The target is an SRPBCC domain-containing protein from Thauera sp.

Target sequence: MLAGNASPRVFREGFFCLRLETEVFVDAPVESVWEILVRVDRYAEWNPALPEAAGEAVVGGELHVLIEWPGLKRDRYRLRVTEVEAGKSFAWLGHFGVRGLMDGLHRFELEPRASGGVVVRQRETFSGLLVPLFAPWLRDNVLRGFVQVNEALRERVESERRAAAS

Starting nanobody, numbered sequentially along the chain like the target: QVQLQESGGGLVQAGGSLRLSCAASGNISGKYVMGWYRQAPGKERELVAGITLGRGTKYADSVKGRFTISRDNAKNTVYLQMNSLKPEDTAVYYCAVIFGNRYRLDDLIEYWGQGTQVTVSS

All structures and effects described here come from computation, and none has been measured by experiment.

If the binder takes T to V at position 52 and K to N at position 58, both in CDR2, would you call it stronger or weaker? Neither; predicted binding is comparable to before. V52 keeps threonine's contact with target F16 and adds F15, while binder V33 picks up target L130. The shorter N58 still meets F16 but gives up target G128 and L129. Gains and losses may cancel, and the starting design remains the incumbent, the best so far.

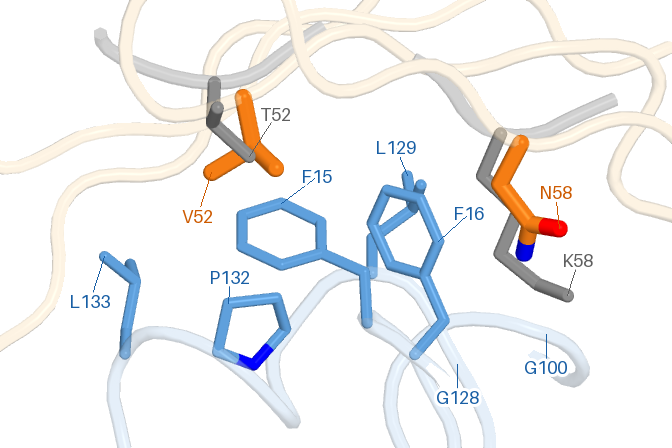
T to V at position 52 and K to N at position 58 near target F15, F16 and L129, with old side chains gray, new ones orange and target residues blue. Only one of the repeated predictions is pictured each time, with dashes for its possible hydrogen bonds; a bond that most other predictions lack is treated as absent in the text.

True or false: Y to F at position 32 with V to W at position 33, in CDR1, would boost affinity. False; the prediction is far worse, with no reliable pose. In the incumbent, Y32 only grazes target L133, while V33 rests against target L129 and L133. Tryptophan may be too bulky for that spot, though this round cannot separate the mutations.

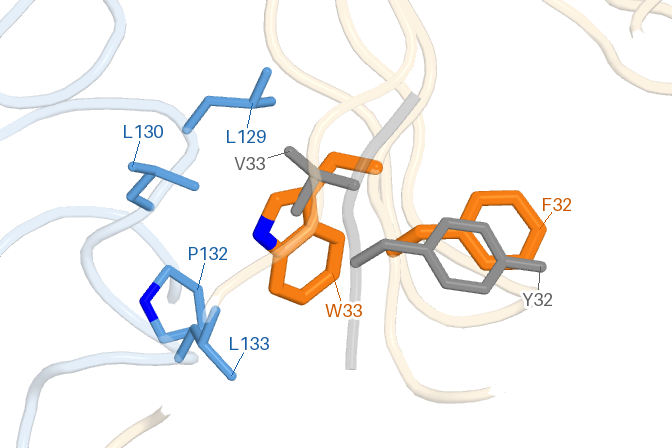
Y to F at position 32 and V to W at position 33, with target L129, L130 and L133.

Would you expect R to S at position 104 and L to E at position 105, in CDR3, to help the binder engage? No, they should hinder it severely, and no dependable complex emerges. R104 makes only glancing contacts, but L105 nestles among target F96, M102, F134 and W137. A carboxylate is costly to strip of water, so glutamate probably suits this hydrophobic cluster poorly.

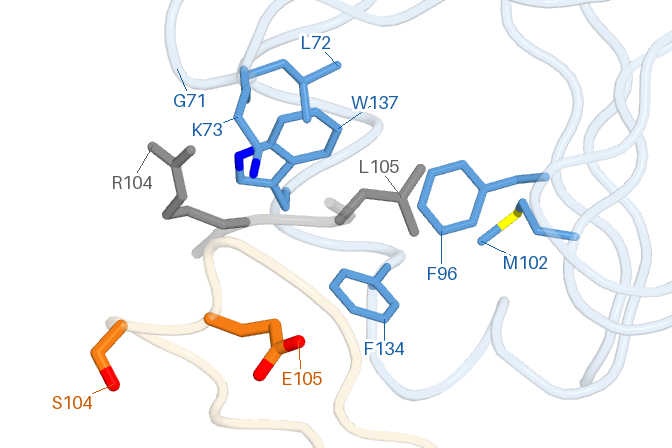
R to S at position 104 and L to E at position 105, overlaid on the earlier pose near target F96, M102, F134 and W137.

Could you check whether G to L at position 50, in CDR2, and R to M at position 102, in CDR3, give the target a stronger partner? They give a far weaker predicted one, whose placement is uncertain. Binder G50 lies just within reach of target L129, and R102 skims target L133, F134 and W137. Such light contacts explain little, although glycine may occupy a space too tight for leucine.

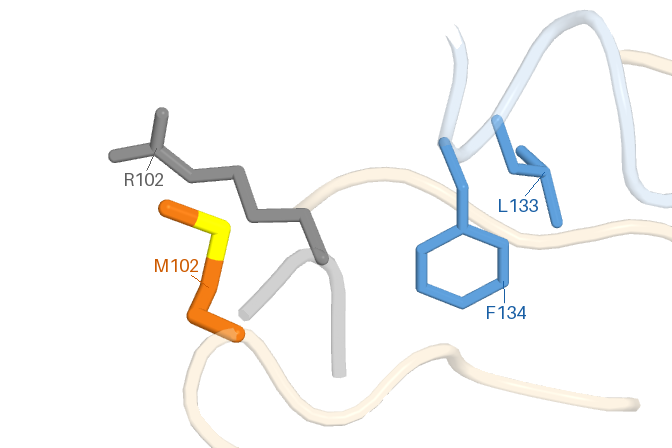
R to M at position 102, with target L133 and F134.

With Y to L at position 32 and G to F at position 50, is the binder stronger or weaker? Much weaker, by prediction, and again without a trustworthy pose. The original residues merely brush target L133 and L129, respectively. Each position has now figured in another poor pair, so crowding at 50 is plausible, but so is a need for tyrosine at 32.

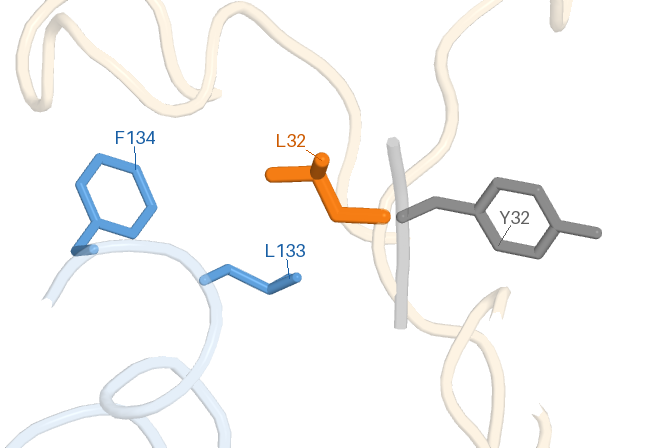
Y to L at position 32, with target L133 and F134.

True or false: R to Y at position 104 and L to R at position 105 would raise affinity. False; computed affinity falls sharply. Y104 finds no lasting contact. R105 loses leucine's hold on target F96 and M102 and only skims F134 and W137, while binder Y103 loses its backbone hydrogen bond with W137. The cluster seems to dislike either charge, though position 104 has changed on both occasions too.

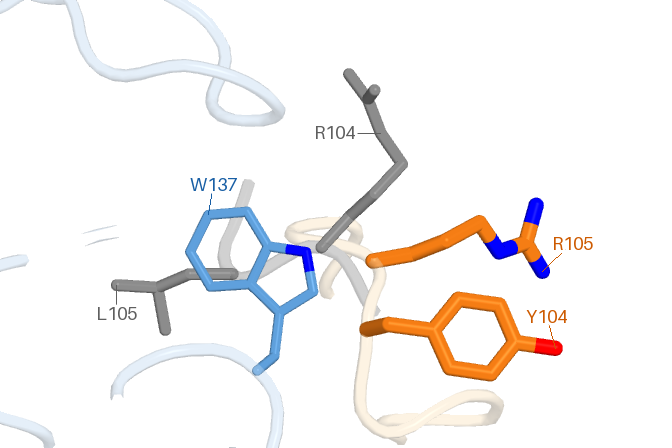
R to Y at position 104 and L to R at position 105 near target W137, with the old binder overlaid on the new pose.

Would you expect T to V at position 52 and G to Y at position 56, both in CDR2, to help? Yes, they should, and this variant becomes the incumbent with both mutations. V52 keeps target F16 and adds L129. Where glycine hardly reached target F15 and F16, Y56 now lies against F15. Binder V33 gains target L130, although binder L47 loses its backbone hydrogen bond to target R99. More nonpolar surface against these phenylalanines and leucines is the likely benefit, but neither mutation is tested alone.

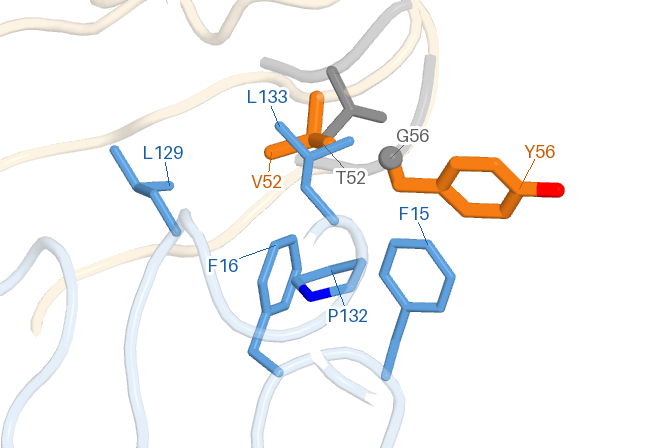
T to V at position 52 and G to Y at position 56, with target F15, F16 and L129.

Do K to N at position 58 and G to V at position 100, in CDR3, make a stronger partner than the new incumbent? No, an equivalent one in the model, so neither is kept. N58 again retains target F16 and releases G128 and L129. Binder V100 settles against target L133 and F134, where glycine scarcely met F134, and binder V52 and L53 also engage L133. The added contact may simply offset what is lost.

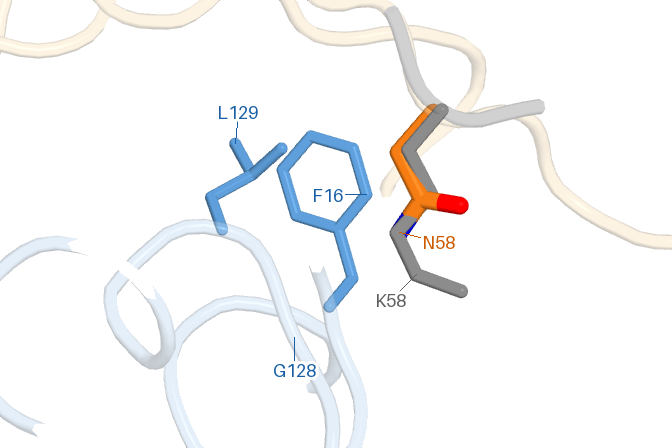
K to N at position 58, with target F16, G128 and L129.

Given V to T at position 52 and L to E at position 105, would you call the result stronger or weaker? Far weaker, according to the prediction. T52 loses target L129, and binder V33 loses target L130. E105 stays against target F134 and W137 but abandons L72, F96 and M102. Threonine was tolerated in the starting design, and R104 is intact this time, which deepens the suspicion that charge at 105 does the harm.

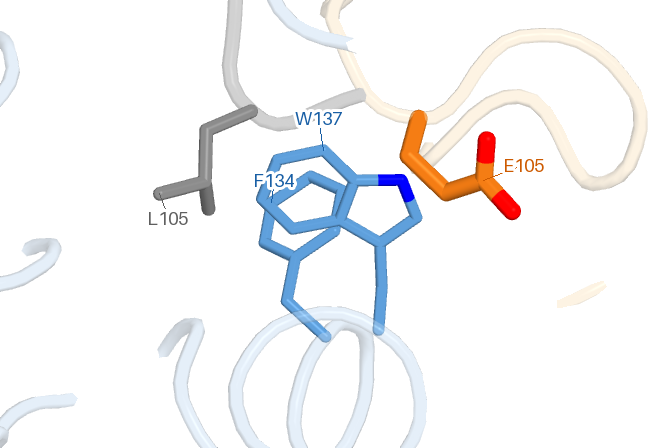
L to E at position 105 near target F134 and W137, with the old binder overlaid on the new pose.

True or false: G to K at position 100 and D to L at position 106, in CDR3, would boost affinity. False; predicted affinity stays level and the incumbent stands. K100 leans on target F134. D106 lies against target L72 and K73 and hydrogen bonds to the K73 backbone, whereas L106 turns to target F96, which binder L105 relinquishes. Binder L47 regains its bond to target R99, while Y103 loses its bond with target W137. Contacts seem to be traded without net profit.

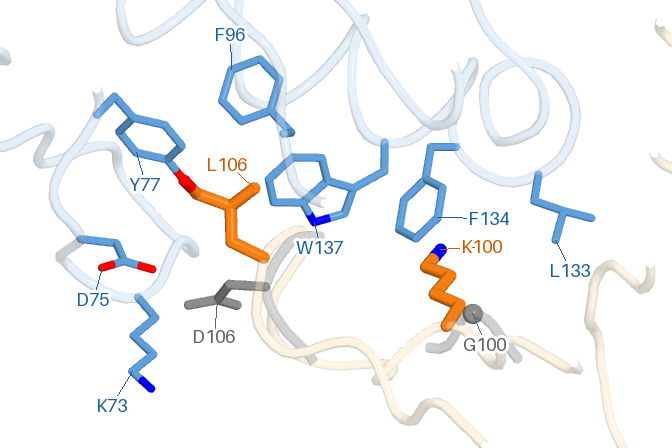
G to K at position 100 and D to L at position 106, with target K73, F96 and F134.

Would you expect L to I at position 53, in CDR2, and L to Q at position 108, in CDR3, to aid engagement? No, they should hinder it. L53 lightly touches target F15 and L133, while I53 holds no steady contact. L108 meets target L130 and F134, but Q108 keeps only F134. A polar amide probably fits this greasy surface less well, and the return of binder L47's bond to target R99 does not make up the difference.

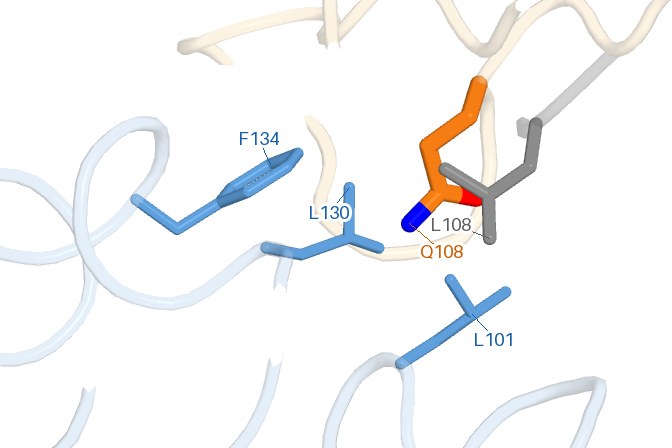
L to Q at position 108, with target L101, L130 and F134.

Can you tell whether Y to G at position 56 and D to A at position 106 offer the target a stronger partner? They offer a weaker one, as modelled. Without its ring, position 56 only grazes target F15 and F16, and binder L47, V52 and K58 all lose target L129. A106 stays against target L72 and K73, trading the hydrogen bond to K73 for a backbone bond with target G71. Binder L105 also bonds to G71, and R55 reaches F15, but these gains apparently fall short.

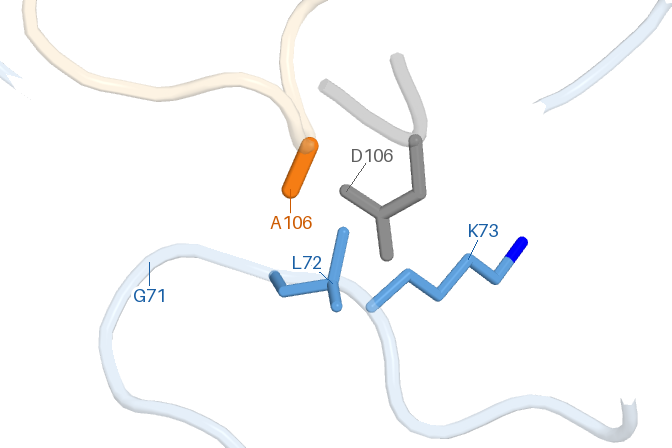
D to A at position 106, with target G71, L72 and K73.

Take G to R at position 50 and N to Y at position 101, in CDR3: stronger or weaker? Much weaker in the calculation, which yields no credible pose. The old residues have only slight contact, G50 with target L129 and N101 with target F134. Arginine fares like leucine and phenylalanine at 50, suggesting that the trouble is room more than chemistry, though the bulkier Y101 may contribute.

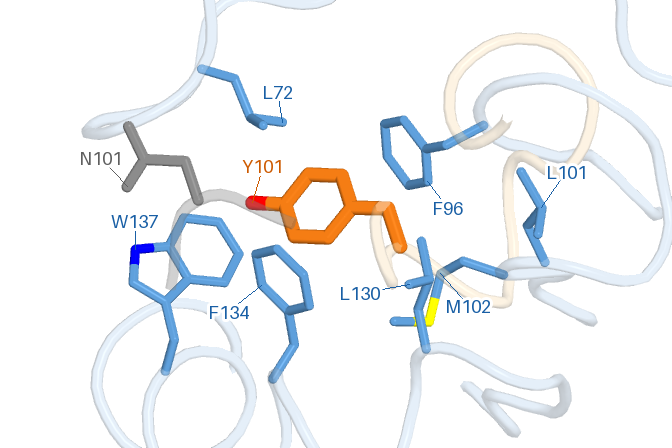
N to Y at position 101, overlaid on the earlier pose near target F96, L130 and F134.

True or false: Y to I at position 56 and K to I at position 58 would increase affinity. False; expected affinity drops steeply. I56 contacts target F15 and F16, and I58 keeps F16 and G128 but loses L129. Binder V52 also loses L129, and V33 loses target L130. The branched side chains may unsettle the neighboring packing, but the contacts do not fully explain so large a fall.

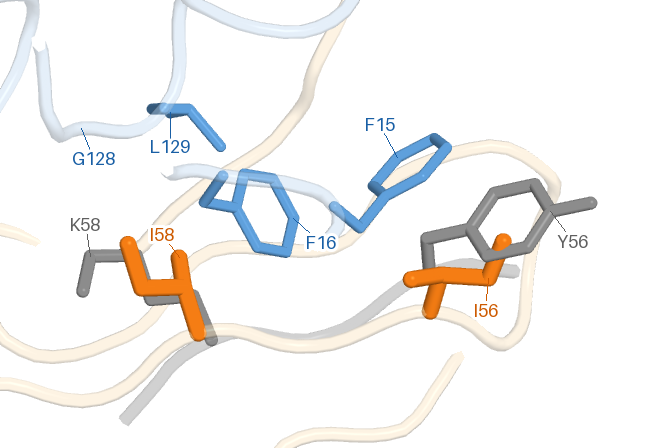
Y to I at position 56 and K to I at position 58, with target F15, F16, G128 and L129.

Would you expect G to P at position 50 and L to Q at position 108 to help? No, they should hinder binding greatly, and the pose becomes unreliable. Proline restricts the backbone where glycine sits near target L129, and glutamine again replaces the leucine against target L130 and F134. The earlier pair containing Q108 suffered less, which points toward proline as an added burden.

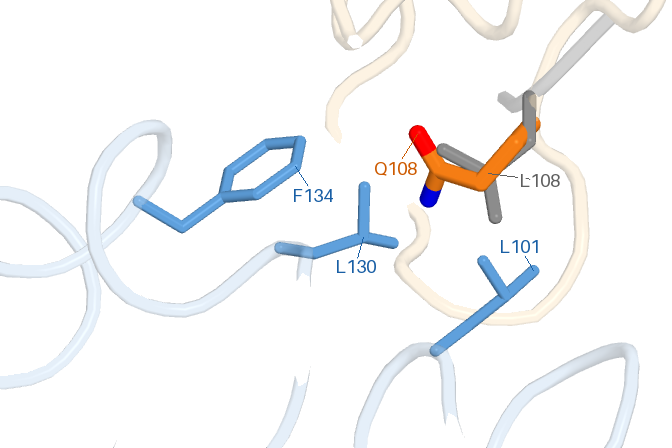
L to Q at position 108, shown beside target L101, L130 and F134.

Could you check whether K to N at position 58 and Y to G at position 103, in CDR3, give a stronger partner than the incumbent? Yes, a stronger predicted partner, and both are kept. N58 once more holds only target F16. G103 gives up tyrosine's backbone hydrogen bond with target W137 and just brushes F134. Meanwhile, binder V52 and L53 engage target L133, and R104 hydrogen bonds to the backbone of target G71. Since N58 brought no net gain in earlier pairs, glycine may be letting CDR3 settle better, though the mutations could be acting together.

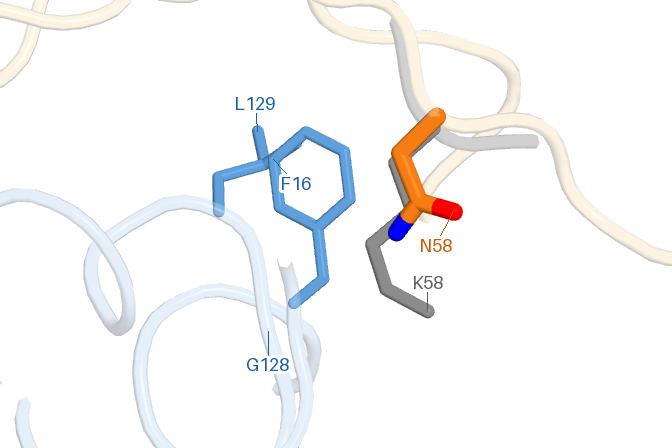
K to N at position 58, shown beside target F16, G128 and L129.

This variant is the best overall, with a confidently modelled interface and far better predicted binding than the start. It carries T to V at position 52, G to Y at position 56, K to N at position 58 and Y to G at position 103.

Final sequence: QVQLQESGGGLVQAGGSLRLSCAASGNISGKYVMGWYRQAPGKERELVAGIVLGRYTNYADSVKGRFTISRDNAKNTVYLQMNSLKPEDTAVYYCAVIFGNRGRLDDLIEYWGQGTQVTVSS

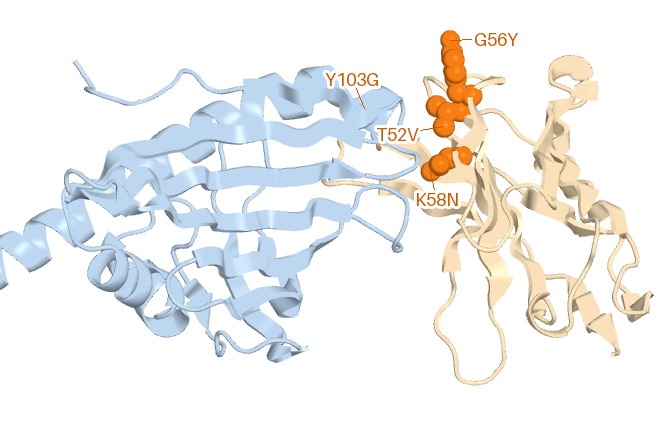
The whole final complex, with the target pale blue, the binder pale orange and side chains that differ from the start as orange spheres.

So what does this target want? The predictions favor nonpolar side chains fitted to its hydrophobic patches. Binder L105 sits among target F96, M102, F134 and W137, with L108 against F96 and L130. Compact valines at 33 and 52 cover target L129, and an aromatic at 56 meets target F15. Binder Y37, L47, I98 and W112, never varied here, cover the target loop from V98 to L101. Binder R104, D106 and E110 supply hydrogen bonds to the target backbone, although 106 can be leucine in at least one pairing.

The predictions also favor glycine at 50, and asparagine at 58 together with glycine at 103. They argue against charge at 105, glutamine at 108, tryptophan at 33, isoleucines at both 56 and 58, and bulk or proline at 50. Because every mutation comes paired with another, each preference for a single position remains an inference.